The target was a bacterial SnoaL-like domain-containing protein.

Target sequence: MKLAKIEAALRVVLAFNEAFNRHDVPAMMQWMSEDCLFENTYPPPDGTPYRGKEVLHRFWEQFFKQSPQARIEVEEVFGMGERCVMRWKYSWVDEEGNSGHVRGVDVYRVRDGLICEKLSYVKG

Starting antibody Fv, numbered sequentially along each chain: VH: QVQLVQSGAEVKKPGSSVKVSCKASGGSVSLDVFHWVRQAPGQGLEWMGGILLLLKTADYNQRFKGRVTITADESTSTAYMELSSLRSEDTAVYYCARGNTTPSRAGVLDYWGQGTLVTVSS VL: DIVMTQTPLSLSVTPGQPASISCRSSQSVVDYIGNILLHWYLQKPGQSPQLLIYFASKRYSGVPDRFSGSGSGTDFTLKISRVEAEDVGVYYCMQVRGNRPTFGQGTKLEIK

Co-folded model of the target and the binder:
């Protein structure tokens, strides 16, 4: 696998998640392909798949309205070919002021500078 | 704050159908699941089914299989429940409730509609 | 389906005294991130159900301190430390694992 291709994929994934932490949905969507697949972790056991840039735009808009203090911390990221694996900690504060977190892993696929798969898993 | 407003009371004959609406206002609910729960006079609460508004994907209680259809119009933030082949036993108050999908409150039904009385009598 | 069993089904309480309602699930109601998907509702006469306690023990906004929830595994308890007249109604526990709610039978609370 060529080093430059791995580095480019990692930069795309990091830029997407930086935009997530700004809650900047238009910026996030610039990094996703038209037919991108997002596999959410909820509900168990398999989560809900969301397909397509228009659906994902609406998903993230609603997500940040419901979770205005949502934040993702990148714990580790590495790649092989088109694949990137990112370990993360997701944190929130609810309407009652209680904080919480969950840790997990995203498996990304990056093609032509865009995320076409974002497959999310949480520690159980 | 989300508010759920349901359509008005209905009187129906056995064998007919009823369609109840539930409209959300005061917030965006596209990521939420809208649940339908009924309560016969003097009885407890019984889940009928639910729909994820964004994807329009519905799940049903098997006890109502074949008689209940749950649909949604995301552009108007409205869910619908249609119950067919009505029987006198279907006389109940029908509630809608919003279920969260984000981690902080996943599965919590925090907002409920006012209820819709459906009376089935010959 | 996960069966929820409440006890008692009816409860008469002198004002100012405590009340305790039990709920048992037929199987675990914990989700993949450790939340206990067990919630408590009050349905006052002529009203829609209103949320009191979510995730077994977290008090919903605006609910008085006299309400508390506890439990783990399959056994859960709602406690009212000092019952007041406004607490009259039917209390339901509900589980919602897999986005498929099931309810306990309800516990009618009355003032004597």

All structures and effects described here were computed, with each outcome judged at a predicted interface rather than measured.

The first mutant changed heavy-chain Ala106 to Gly in CDR-H3, where the alanine had rested against the target's Tyr42. For binding, the substitution was predicted to be harmful, and it was dropped. Glycine made a backbone hydrogen bond to Tyr42 in place of the packing, and heavy-chain Thr102 lost contact with target Phe63. The hydrogen bond probably could not make up for the missing methyl group against the aromatic ring.

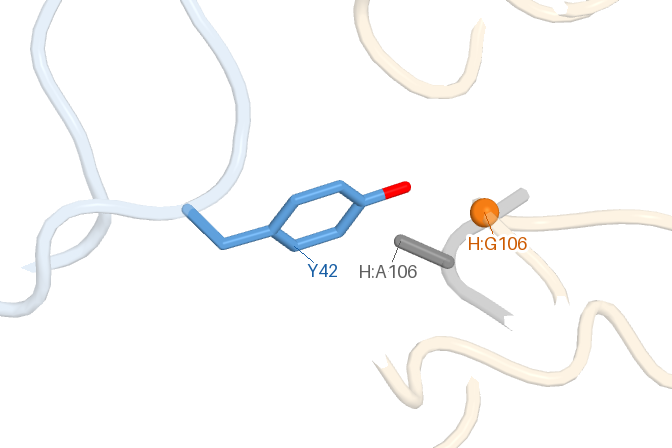
Heavy-chain Ala106 to Gly beside target Tyr42, with the old side chain in gray, the new residue in orange and the target in blue. Here and below, any dashes link polar atoms that lie close in one sampled model; the text goes by what most predictions agree on, which may be fewer bonds.

Heavy-chain Arg105 to Lys altered the neighboring residue, which formed salt bridges with target Glu95 and Glu96. Predicted binding afterward was about the same, so arginine stayed. Lysine kept both salt bridges, suggesting that either positive side chain suited this acidic loop. A few packing contacts disappeared elsewhere without evident cost, including that of heavy-chain Thr102 with target Phe63.

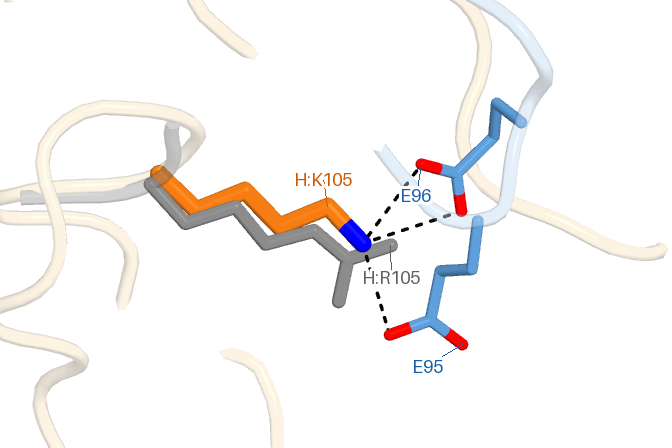
Heavy-chain Arg105 to Lys, with target Glu95 and Glu96.

In CDR-H1, heavy-chain Leu31 to Ile reshaped a side chain lying against Phe59, Gln62 and Phe63 on a helical stretch of the target. The substitution strengthened modelled binding, and this mutant became the parent sequence. Isoleucine held those contacts and also reached target Gln66. Branching closer to the backbone apparently fitted the same hydrophobic bulk more snugly to this surface.

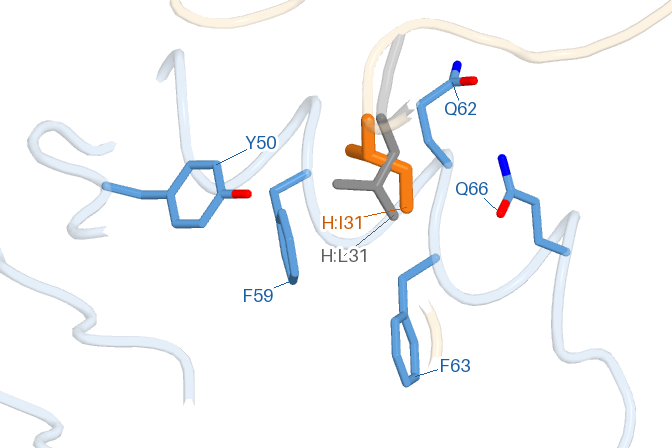
Heavy-chain Leu31 to Ile, with target Tyr50, Phe59, Gln62, Phe63 and Gln66.

Heavy-chain Leu54 to Phe replaced a CDR-H2 residue nestled among target Tyr50, Val55 and Phe59. For predicted binding, this was very harmful, and leucine was retained. The mutant could not be placed reliably on the target, so there were no new contacts to interpret. A larger, rigid ring may simply not have fitted where leucine did.

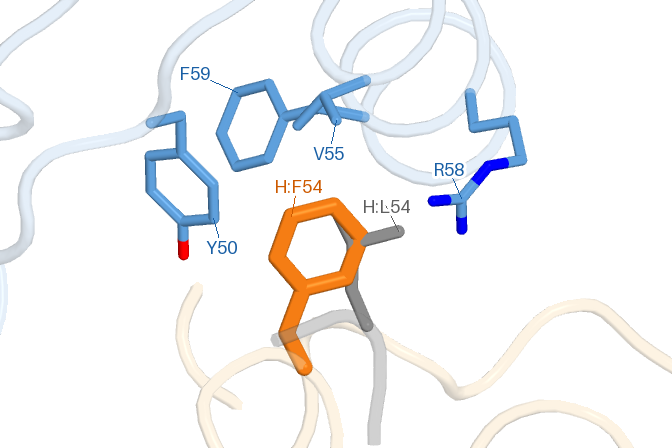
Heavy-chain Leu54 to Phe, with target Tyr50, Val55, Arg58 and Phe59.

Back in CDR-H3, heavy-chain Thr101 to Ser took a methyl group from a residue that leaned on target Tyr42. Computed binding was weaker, and the parent sequence was kept. Serine only grazed target Tyr42 and Gln66, and heavy-chain Thr102 again came away from target Phe63. Since the latter loss had been tolerated in the Lys105 mutant, reduced packing at Tyr42 seemed the likelier cause.

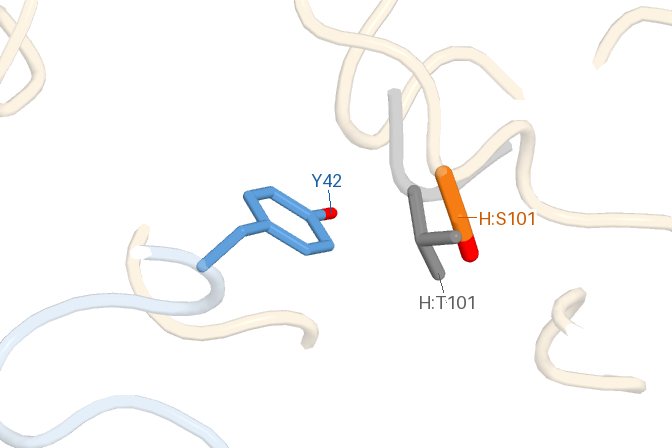
Heavy-chain Thr101 to Ser, with target Tyr42.

Heavy-chain Leu52 to Ile moved the branch point of a CDR-H2 side chain that sat against target Tyr50. Its predicted effect was to weaken binding, so it was discarded. Isoleucine lost the Tyr50 contact and merely brushed target Thr48. Leucine's more distant branch probably reached the ring where isoleucine could not, so the exchange that had suited heavy-chain position 31 did not transfer here.

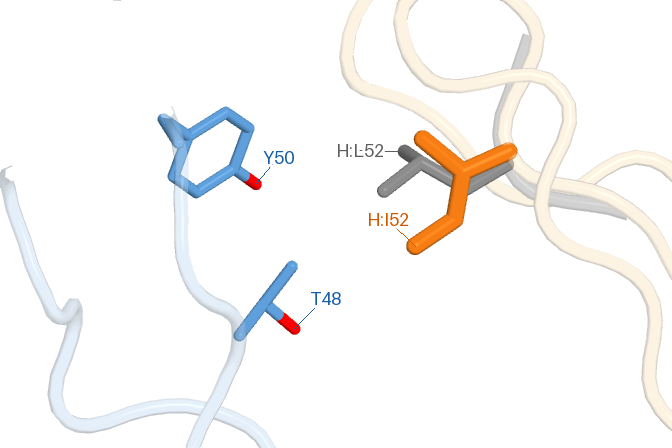
Heavy-chain Leu52 to Ile, with target Thr48 and Tyr50.

Light-chain Asn99 to Phe changed a CDR-L3 residue that both packed against and hydrogen-bonded to target Tyr42. The substitution was harmful to modelled binding and was not kept. Phenylalanine lay against target Tyr42 and Pro43 without the hydrogen bond, while heavy-chain Leu52 and Thr101 lost their respective contacts with target Tyr50 and Tyr42. The ring likely both removed a useful polar interaction and shifted the surrounding fit.

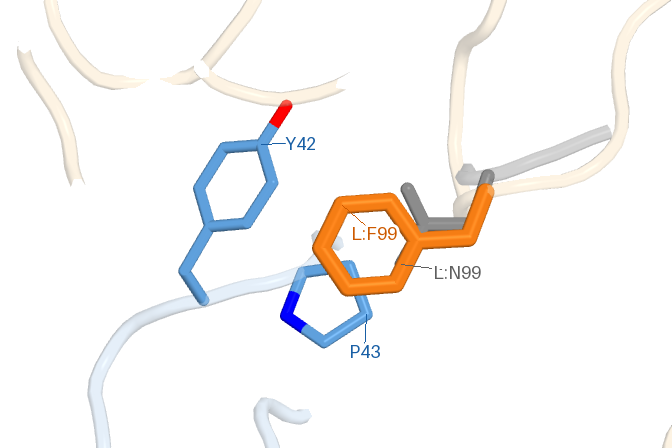
Light-chain Asn99 to Phe, with target Tyr42 and Pro43.

Heavy-chain Asn100 to Gly removed a CDR-H3 side chain that made only glancing contact with target Tyr42 and Gln66. Binding afterward was predicted to be stronger, and Gly100 joined Ile31 in the heavy chain of the parent sequence. Glycine just skimmed Tyr42, so the contacts did not explain the gain. Its backbone freedom may have let the loop settle with less strain.

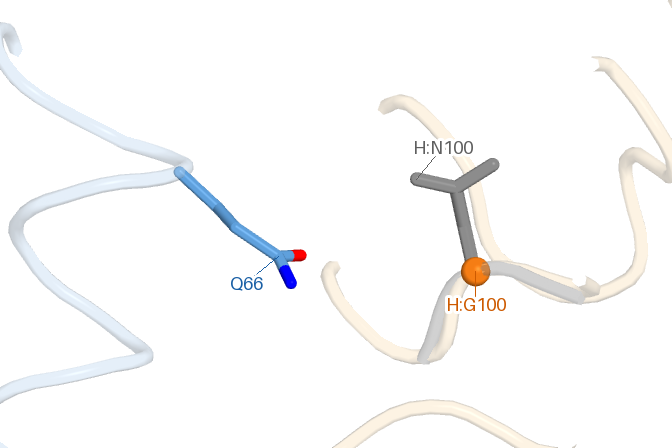
Heavy-chain Asn100 to Gly, with target Gln66.

In CDR-L1, light-chain Asp31 to Gln replaced a residue with no consistent contact on the target. The substitution strengthened computed binding and was carried into the parent sequence. Glutamine itself only brushed target Pro44, but heavy-chain Thr102 gained packing against target Gln66, light-chain Ile33 reached target Trp92, and heavy-chain Ser104 moved from Trp92 to target Asp94. The benefit was probably indirect, perhaps a resettling of the loops once the negative charge was gone.

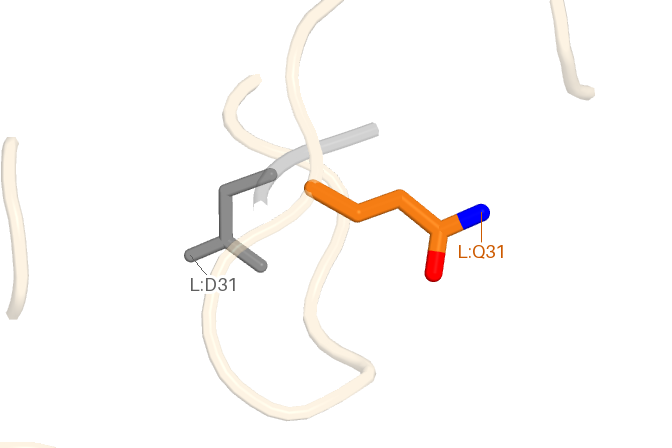
Light-chain Asp31 to Gln, with no target residue near enough to be drawn.

Heavy-chain Ser104 to Gly then removed the CDR-H3 side chain that rested on target Asp94. For predicted binding, this was inconsequential, and serine remained. Glycine had only marginal contact with target Trp92 and Asp94, which suggested that the serine's packing contributed little.

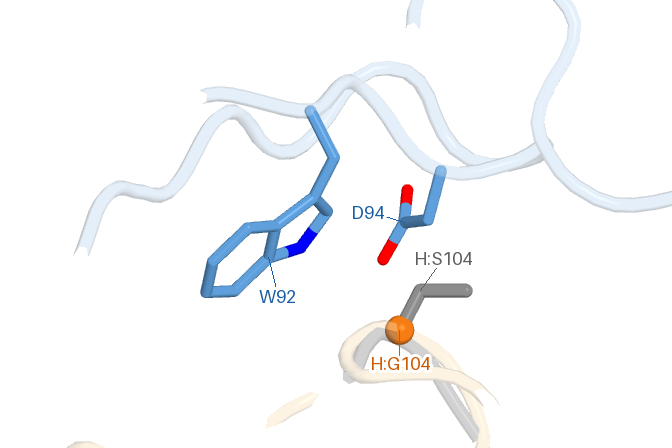
Heavy-chain Ser104 to Gly, with target Trp92 and Asp94.

Light-chain Gln31 to Arg put a positive charge where glutamine had lightly touched target Pro44. Modelled binding was essentially the same, and the parent sequence kept glutamine. Arginine made the same faint contact. With neutral and positive residues faring alike, the earlier gain here more likely came from losing aspartate than from anything particular to glutamine.

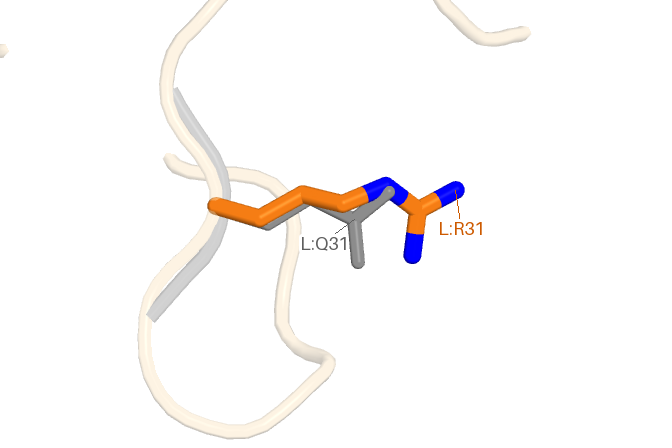
Light-chain Gln31 to Arg, with no target residue close enough to show.

Heavy-chain Ser30 to Leu enlarged a CDR-H1 residue that lay against target Gln62 and hydrogen-bonded to it through the backbone. The substitution left predicted binding about as it was and was not adopted. Leucine preserved both interactions and added packing against target Arg58. A backbone bond can survive a change of side chain, and contact with a flexible arginine was presumably worth little.

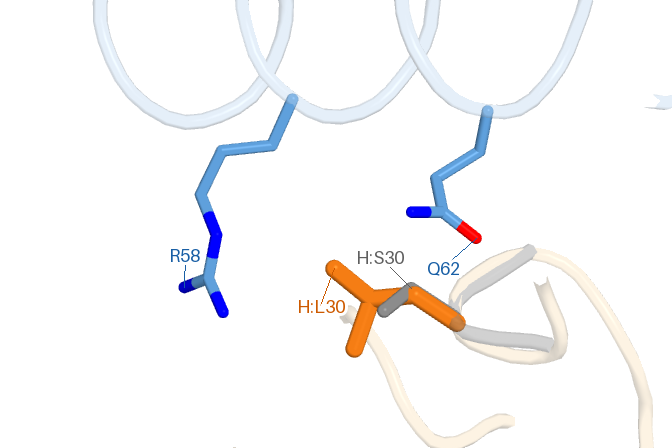
Heavy-chain Ser30 to Leu, with target Arg58 and Gln62.

Light-chain Tyr54 to Lys changed a framework residue that hydrogen-bonded to target Asp94 and Glu96 and lay against the latter. For computed binding, the substitution made no real difference, so tyrosine stayed. Lysine formed a salt bridge with Glu96, but heavy-chain Arg105 lost its own bridge to that residue. Heavy-chain Thr102 and Pro103 also parted from target Gln66 and Tyr90, respectively. The two positive side chains may have competed for one carboxylate, leaving no net gain.

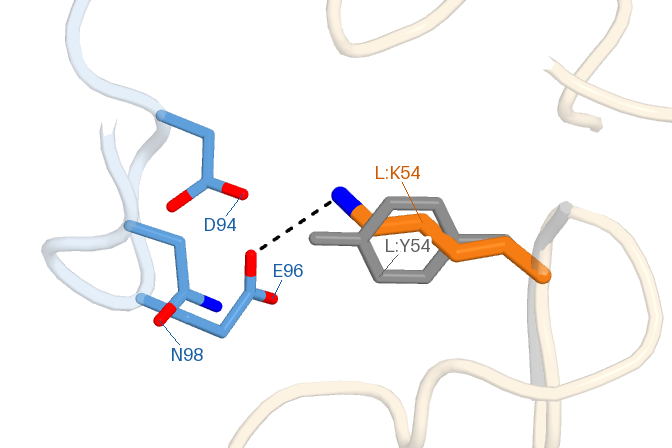
Light-chain Tyr54 to Lys, with target Asp94, Glu96 and Asn98.

In CDR-L2, light-chain Tyr60 to Phe removed the hydroxyl from a residue that scarcely reached target Glu96. Expected binding was about the same, and the parent sequence went unchanged. Phenylalanine touched Glu96 just as lightly, so the hydroxyl appeared to do little at this edge of the interface.

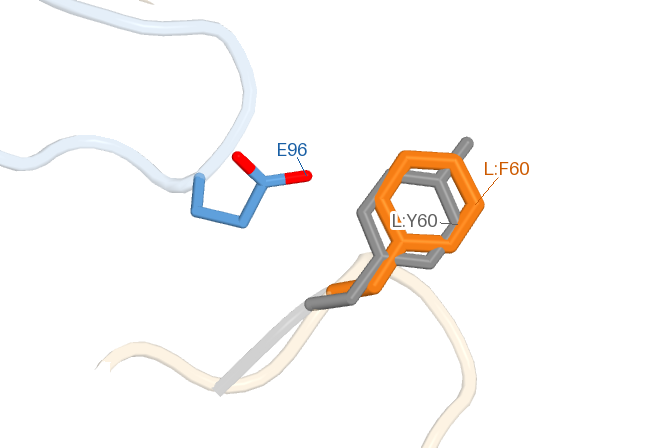
Light-chain Tyr60 to Phe, with target Glu96.

Heavy-chain Arg98 to Tyr altered the base of CDR-H3, where arginine had only slight contact with target Gln66. The substitution weakened predicted binding and was dropped. Tyrosine likewise only grazed Gln66, but light-chain Tyr54 lost its hydrogen bond to target Asp94 and its packing against target Glu96. Arginine may therefore have acted within the antibody, supporting the loop and its arrangement against the light chain.

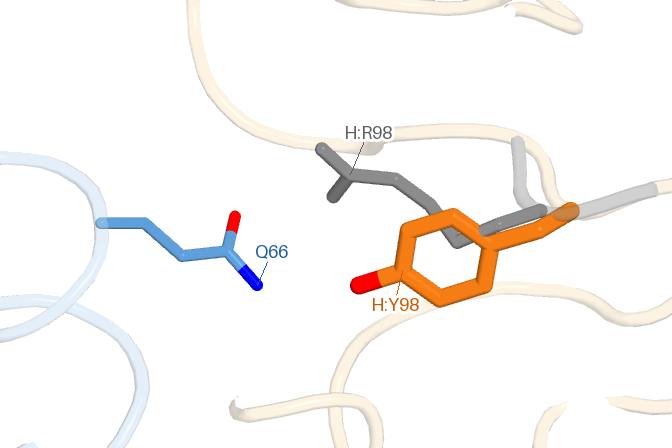
Heavy-chain Arg98 to Tyr, with target Gln66.

The best design combined heavy-chain Leu31 to Ile, heavy-chain Asn100 to Gly and light-chain Asp31 to Gln. It was predicted to bind far better than the starting antibody, and its interface was modelled with confidence.

Final sequence: VH: QVQLVQSGAEVKKPGSSVKVSCKASGGSVSIDVFHWVRQAPGQGLEWMGGILLLLKTADYNQRFKGRVTITADESTSTAYMELSSLRSEDTAVYYCARGGTTPSRAGVLDYWGQGTLVTVSS VL: DIVMTQTPLSLSVTPGQPASISCRSSQSVVQYIGNILLHWYLQKPGQSPQLLIYFASKRYSGVPDRFSGSGSGTDFTLKISRVEAEDVGVYYCMQVRGNRPTFGQGTKLEIK

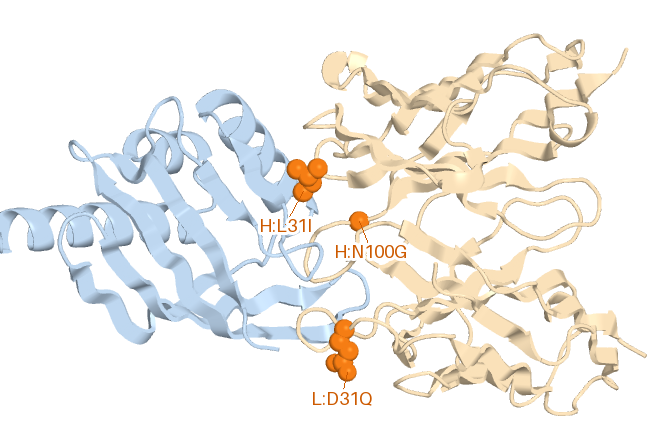
The whole final complex, with the target in pale blue, the antibody in pale orange and the side chains that differ from the start as orange spheres.

Overall, the predictions favored closely fitted aliphatic side chains against the target's Tyr50, Phe59 and Phe63: isoleucine at heavy-chain position 31 and leucine at heavy-chain positions 52 and 54, alongside CDR-H1 hydrogen bonds to target Gln62 and Gln66. Around target Tyr42, they favored the small, methyl-bearing heavy-chain Thr101 and Ala106, together with a hydrogen-bonding side chain at light-chain position 99. The target's acidic stretch from Asp94 to Glu96 was suited by a positive residue at heavy-chain position 105 and a hydrogen-bonding or positive one at light-chain position 54.

At the margins of the interface, the predictions preferred glycine at heavy-chain position 100, arginine at heavy-chain position 98, and glutamine or arginine over aspartate at light-chain position 31. They argued against the aromatic replacements tried at heavy-chain positions 54 and 98 and light-chain position 99, against isoleucine at heavy-chain position 52, and against trimming the small side chains that packed around target Tyr42.